Reading a minibinder interface on tetratricopeptide repeat protein 32

Target sequence: MEAGRGILLGLANSHFQQKKYDTAERLYSEFIALQNAAGTRSRCNTDDLAVAYNNRGQIKYFKVDFYEAMDDYTKAIEIKPNFEVPYYNRGLIRYRLAFFDEAVKDFKKVLEINPGFQDAVLSLKQTNIDKEEWCKRHNEKSS

Starting binder sequence: SMTAEELKKLAFELLEKGRILFRKLKDGYPEVAEEYIQVAKEAFKVDMAYLEKTGEDEDFLIQWLFQDFE

Here is the predicted structure of the unmutated complex.
């Protein structure tokens, strides 16, 4: 039932804001399963699915399930490629794992979609600083 | 069970260990990635235990995650 799925998504969002991460993750997973089983052509339906994947990824990120979070962000991107938020979120994990080139690509994609995304501007700047510092150290050592 | 003060001390110890491990990652020692993740997961558990015990949302993990942007 489409109305029941909307209520489920709203409950998941509410638990997420209360930091009830295990409950929110289960609710997003149930929403995703129902949405995938329903087989929909509606843009609103695919938009909600992309948001659900992104938000479940954010819960996994806070739980430090970094690779699982990146998988969810990637699914959100596959569903809605012009949705900038999962690119930003994946870039943060890539930065934390020192995958600087991949993080830069994600942050640049964010800014391509939404030039006003200030957190991505800051994260791109910091990633480039850290990448340049890494390159200096390796050039000094490798000779 | 641990007191709130003990949880805070543990959180600061984990934050410092995480900072050291993240620096090693940035210096080109990718083999510490798993230890870095495990330390961050432990910090998350401490963060949730502190919230449960005190009702105060200190966000120790959030503080740890953002320290390198300042």
């Amino acid at each position: 039932m489409e109305a029941g799925r909307g209520i489920l998504l709203g409950l998941a969002n509410s638990h997420f804001q209360q930091k009830k991460y295990d409950t929110a993750e289960r609710l997003y997973s149930e929403f995703i399963a129902l949405q995938n089983a329903a087989g929909t052509r509606s843009r609103c339906n695919t938009d909600d699915l992309a948001v659900a994947y992104n938000n479940r990824g954010q819960i996994k990120y806070f739980k430090v399930d970094f690779y699982e979070a990146m998988d969810d962000y990637t699914k959100a991107i596959e569903i809605k490629p012009n949705f900038e938020v999962p690119y930003y979120n994946r870039g943060l994990i890539r930065y934390r794992l020192a995958f600087f080139d991949e993080a830069v690509k994600d942050f640049k994609k964010v800014l391509e979609i939404n030039p006003g995304f200030q957190d991505a501007v800051l994260s791109l700047k910091q990633t480039n600083i850290d990448k340049e510092e890494w390159c200096k150290r390796h050039n000094e050592k490798s000779s | 069970s641990m007191t709130a003060e003990e949880l805070k001390k543990l959180a600061f110890e984990l934050l410092e260990k995480g900072r050291i491990l993240f620096r090693k990652l940035k210096d080109g020692y990718p083999e510490v990635a798993e230890e870095y993740i495990q330390v961050a997961k432990e910090a998350f558990k401490v963060d949730m235990a502190y919230l449960e015990k005190t009702g105060e949302d200190e966000d120790f993990l959030i503080q740890w995650l953002f320290q390198d942007f300042e």

The site on tetratricopeptide repeat protein 32 is mostly helical. Aromatic and nonpolar target residues, including Y21, F62, V64, F66 and Y95, lie among charged ones such as K19, D65, R96, D130 and R137. The 70-residue binder meets them with three helices and adjoining loops.

All structures and binding outcomes here are computed, not measured. Each candidate is compared with the baseline, the best design so far, and its mutations carry forward only if it scores higher.

1. Q: What does D27->L + I62->T + F69->Y do to the starting binder? A: The candidate scores above it and becomes the baseline. In helix 1, position 27 trades a salt bridge with target R137 for a backbone hydrogen bond, while binder Y29 gains packing and a hydrogen bond there. T62 largely lets go of target F62, and Y69 keeps the old ring's partners. The rearrangement around R137 may help, but no mutation is isolated.

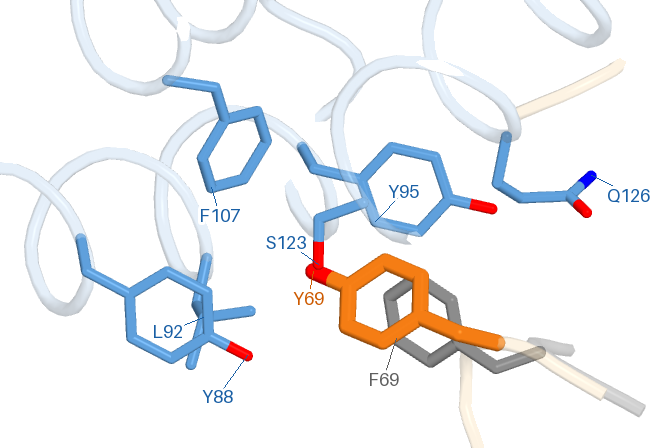
F69->Y near target L92, Y95, S123 and Q126, with the old side chain gray, the new one orange and target residues blue. In every panel, a dashed line is a polar contact in that particular model; the description keeps to bonds found in a majority of the models.

2. Q: How does the loop mutation Y29->M fare? A: It scores level with the baseline, so Y29 stays. Methionine loses the tyrosine's hydrogen bond and packing with target R137, but binder L27 now rests against that arginine, perhaps compensating.

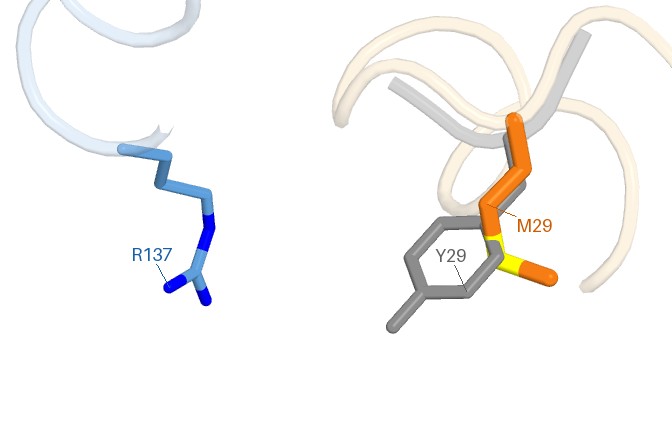
Y29->M beside target R137.

3. Q: What follows from Y36->D + K41->D + W64->Y? A: A much weaker binder is expected, and no reliable bound structure emerges. In the baseline, Y36 hydrogen-bonds to target R96, W64 grazes it, and K41 forms a salt bridge with target D65. Aspartate at 41 could turn that attraction into repulsion, though any of the three may contribute.

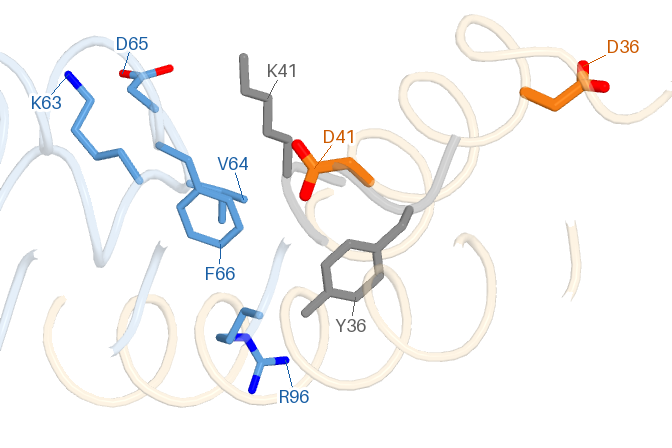
K41->D and Y36->D on the baseline's pose, near target V64, D65, F66 and R96.

4. Q: Where does L27->Q + K41->Y + D59->G land? A: It scores far below the baseline, with its placement on the target uncertain. The mutations remove the charges that pair with target D65 and K19, and replace the leucine whose backbone bonds to target R137. Losing both salt bridges is a plausible cause.

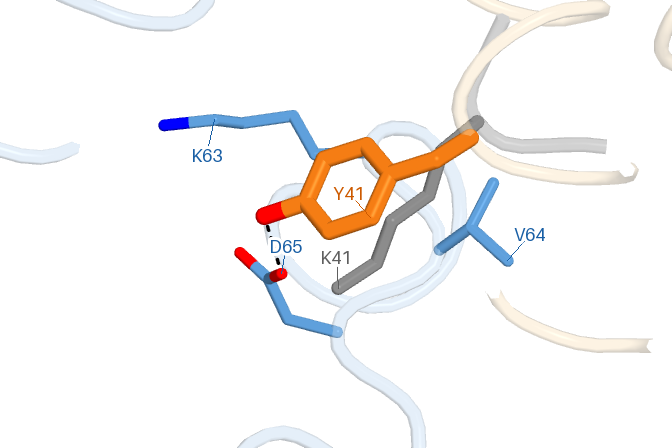
K41->Y near target K63, V64 and D65.

5. Q: What about K26->R + D57->E + D59->Q? A: This candidate is expected to be a weaker binder. R26 keeps the salt bridge to target D130 and adds a hydrogen bond to target Y95. Both loop salt bridges to target K19 disappear, although Q59 touches it and bonds to target Y21. Binder Y29 also leaves target R137, so the losses may outweigh the gains.

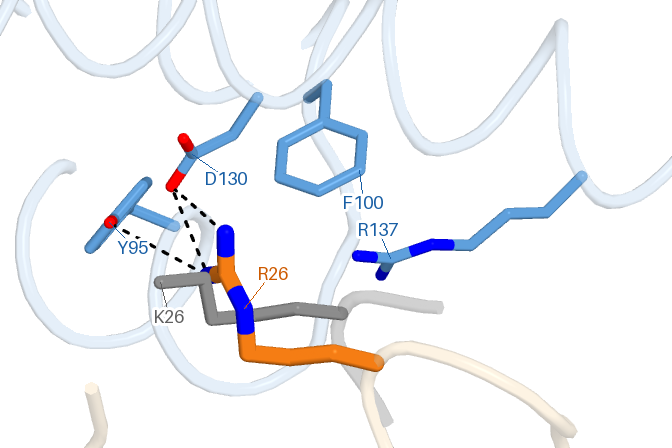
K26->R among target Y95, F100, D130 and R137.

6. Q: How does G28->M + Y69->V compare? A: It scores far below the baseline and has no dependable pose. G28 only skims target W134 and H138, whereas Y69 lies against target L92, Y95, S123 and Q126. Valine may be too short for that patch, or the loop at 28 may need glycine's flexibility.

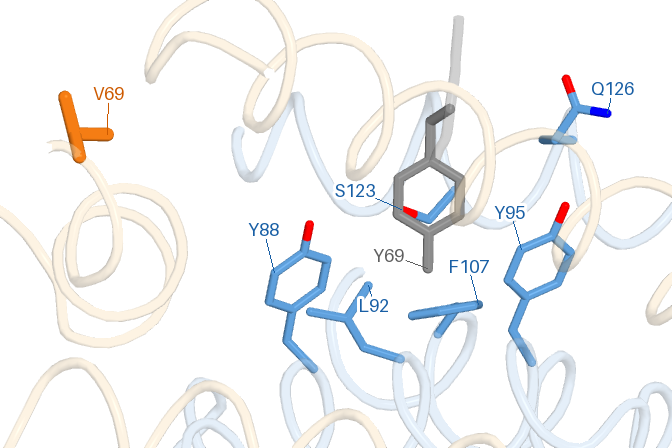
Y69->V on the baseline's pose, near target L92, Y95, S123 and Q126.

7. Q: What happens with F22->W + A40->G? A: A stronger binder is expected, and both mutations enter the baseline. W22 lies against target Y95 and R96 as phenylalanine does, while glycine in helix 2 gives up most contact with target V64. Binder L27 gains packing against target R137, but the contacts offer no clear explanation.

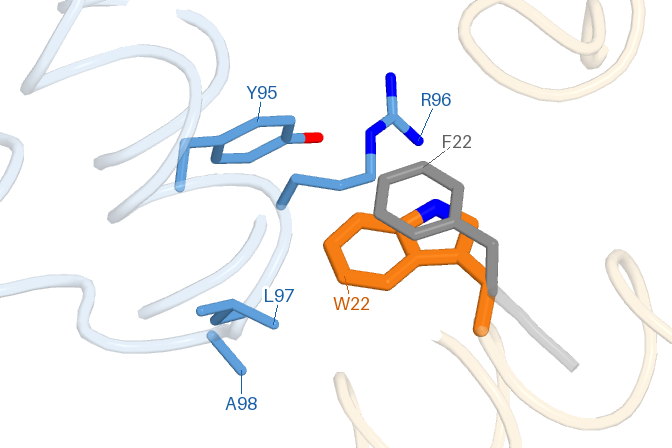
F22->W beside target Y95, R96, L97 and A98.

8. Q: What is the effect of L25->Y + K41->Q? A: The pair scores far below the baseline. Where L25 hardly reaches the target, tyrosine meets target L97 and A98 and hydrogen-bonds to the L97 backbone. Q41 replaces the salt bridge to target D65 with hydrogen bonds to D65 and the V64 backbone. These neutral contacts may be poor substitutes for a charge pair.

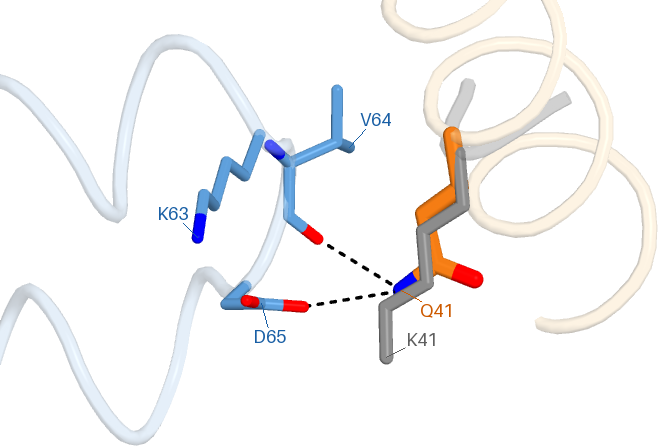
K41->Q near target K63, V64 and D65.

9. Q: How does K41->Y + D57->N + L65->Y turn out? A: It is expected to be a much weaker binder. In helix 3, Y65 keeps leucine's contacts, adds packing with target F66 and R96, and bonds to the backbone of target Y61. However, Y41 and N57 forfeit the salt bridges to target D65 and K19, again suggesting that charge pairing matters.

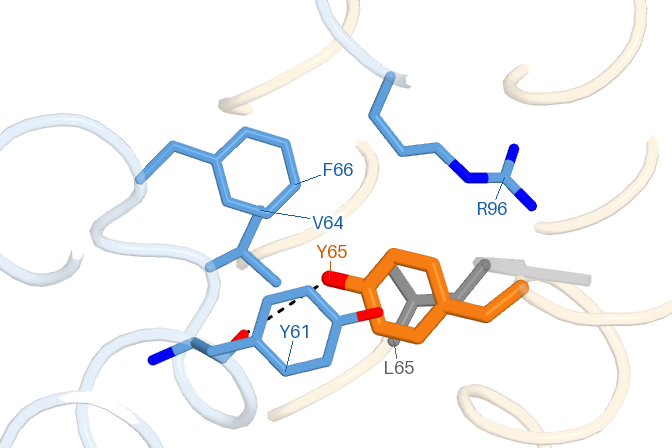
L65->Y among target Y61, V64, F66 and R96.

10. Q: What does L25->F + L61->M bring? A: It scores below the baseline. F25 settles against target L97 and A98, and M61 keeps leucine's contact with target F62. Binder I37 loses its hold on L97, so the larger ring may simply displace a useful neighbour.

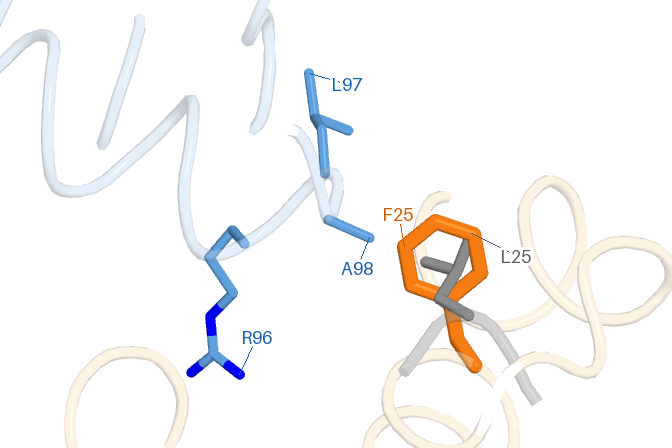
L25->F beside target R96, L97 and A98.

11. Q: Where does W22->V + K26->I + D59->Y stand? A: Its score falls far below the baseline's. Valine loses the ring's packing against target Y95 and R96. I26 and Y59 cannot form the salt bridges to target D130 and K19, although Y59 touches K19 and hydrogen-bonds to target Y21. Each loss could contribute.

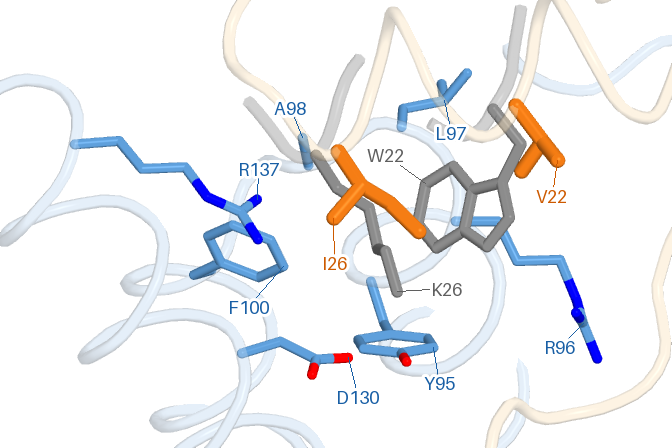
K26->I and W22->V near target Y95, R96, F100 and D130.

12. Q: What does Y36->I do in helix 2? A: A much weaker binder is expected. Y36 only brushes target F66 and R96 in this baseline, and isoleucine makes no lasting contact. Yet binder W22 loses target Y95 and binder I37 loses target L97, suggesting that the tyrosine supports its neighbours.

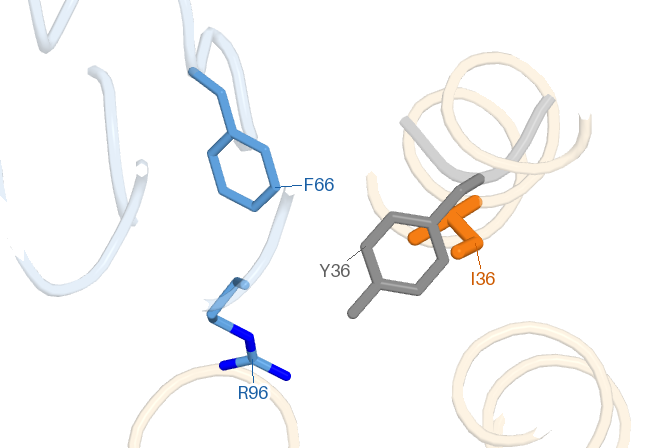
Y36->I near target F66 and R96.

13. Q: How does I37->R + G40->K fare? A: It scores far below the baseline, without a trustworthy bound arrangement. I37 nestles against target F66, Y67 and L97, and G40 sits near target V64. Two long, positive side chains probably fit poorly on this largely nonpolar surface.

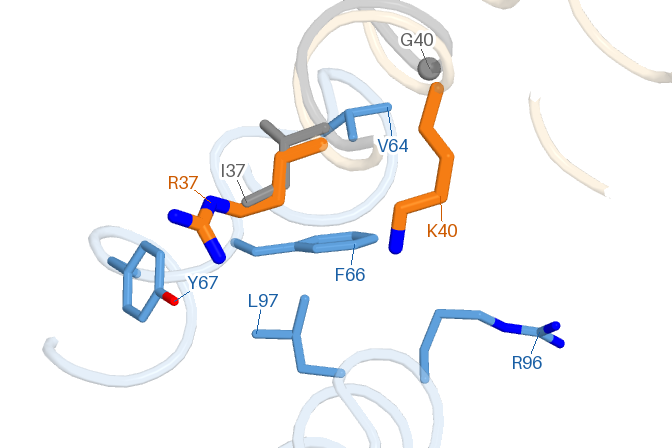
I37->R and G40->K on the baseline's pose, near target V64, F66, Y67 and L97.

14. Q: What comes of W22->L alone? A: The candidate is expected to be a much weaker binder, and its position on the target is unresolved. Leucine is hydrophobic too, but it apparently cannot replace the broad aromatic face that lies against target Y95 and R96.

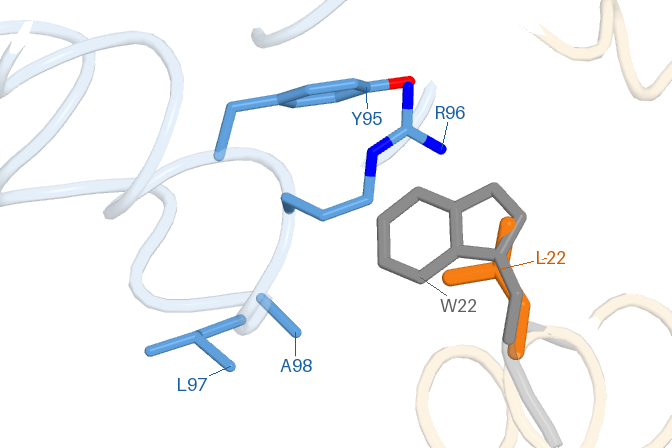
W22->L on the baseline's pose, beside target Y95 and R96.

15. Q: And F44->L, in helix 2? A: It scores far below the baseline. Phenylalanine spans target Y21, F62 and K63, while leucine retains only K63. Binder M48 also loses target Y21. The ring's size and shape seem necessary to hold this aromatic cluster together.

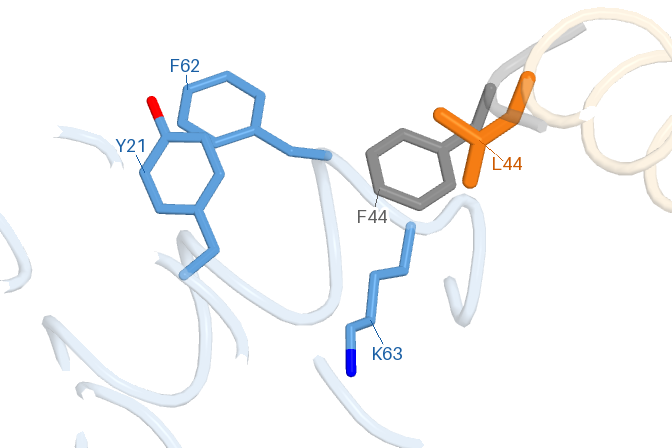
F44->L among target Y21, F62 and K63.

16. Q: What follows from A33->R + W64->F? A: The candidate scores above the baseline and replaces it. Alanine has no steady partner, but arginine reaches from helix 2 to lie along target L97 and F99 and hydrogen-bond to the L97 backbone. F64 gives up tryptophan's packing with target V64 and F66. Arginine's reach is the likelier benefit, though it is not tested alone.

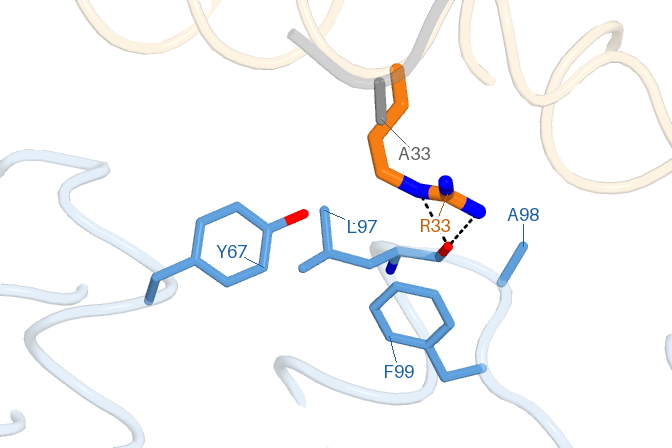
A33->R near target Y67, L97, A98 and F99.

17. Q: How does W22->F + T62->I + E70->F compare? A: It is expected to be a stronger binder, so all three mutations are kept. F22 preserves the ring contact with target Y95 and R96, I62 reaches target F62 where threonine does not, and binder K26 gains target F100. Position 70 has no steady contact before or after. Added nonpolar packing may explain the gain.

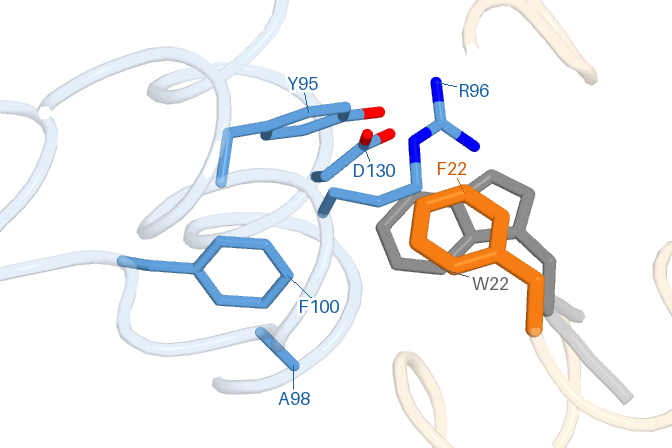
W22->F near target Y95, R96, A98 and F100.

18. Q: What does Y69->L do in the terminal loop? A: It scores above the baseline and is carried forward. Tyrosine by now lies against only target Y95, whereas leucine also meets target S123 and Q126. Binder F70 gains target D119, although binder I62 loses target F62. Leucine may seat the tail better, with reach that valine lacks.

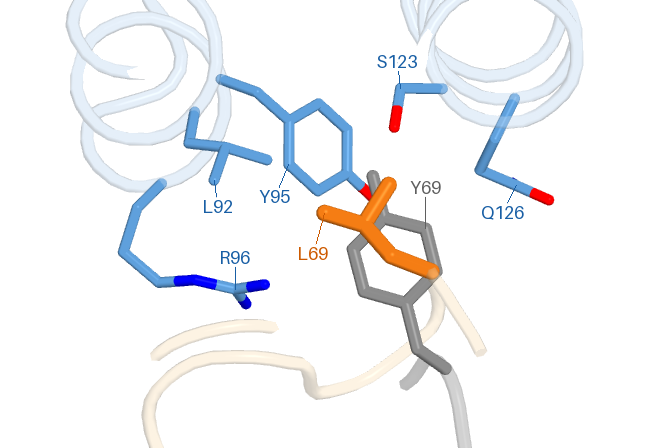
Y69->L among target L92, Y95, S123 and Q126.

19. Q: What happens with G40->I + F64->E? A: The pair scores far below the baseline. I40 adds packing against target V64 and F66, while E64 loses phenylalanine's light contacts. Binder I37 shifts off target F66, and both salt bridges to target K19 vanish. Bulk at 40 or charge at 64 may push the binder out of register.

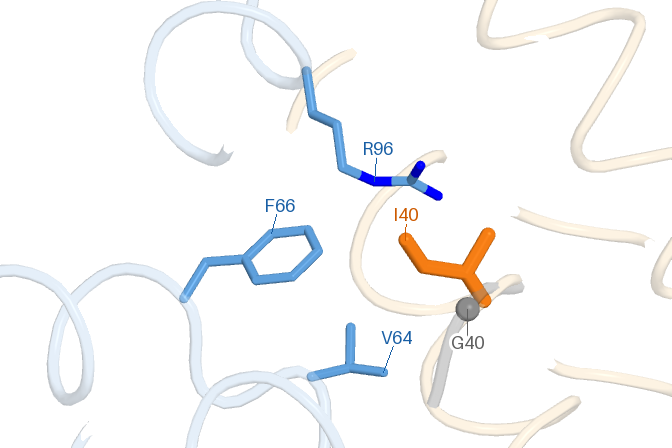
G40->I near target V64, F66 and R96.

The best design is candidate 18, which scores far above the start and has a confidently predicted interface. Its net mutations are D27->L + A33->R + A40->G + W64->F + F69->L + E70->F.

Final binder sequence: SMTAEELKKLAFELLEKGRILFRKLKLGYPEVREEYIQVGKEAFKVDMAYLEKTGEDEDFLIQFLFQDLF

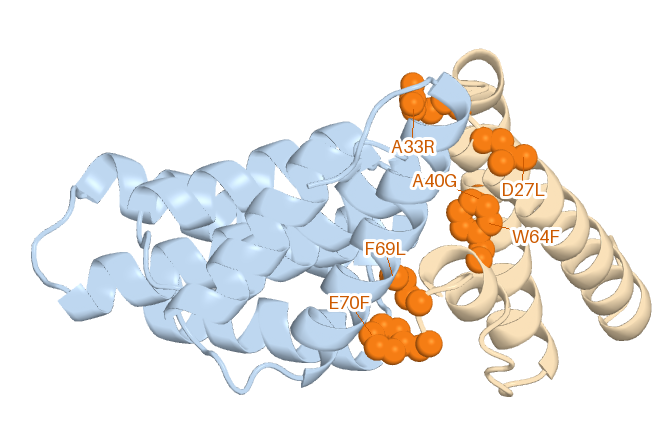
The final complex, with the target pale blue, the binder pale orange and side chains that differ from the start as orange spheres.

The predictions favor aromatic rings at three binder positions: F or W at 22 against target Y95 and R96, Y36 beside target R96, and F44 against target Y21, F62 and K63. Around them, they favor nonpolar I37 and L65 near target F66, and leucine over tyrosine at 69 against target Y95, S123 and Q126.

Combined mutations give less direct support for complementary charges: binder K26 with target D130, binder K41 with target D65, and binder D57 and D59 with target K19. The same caution applies to binder R33 reaching the backbone of target L97.

The predictions argue against swapping the three rings for aliphatic side chains, removing those salt bridges, or adding bulk at binder positions 25 and 40, even where the new side chain makes contacts of its own.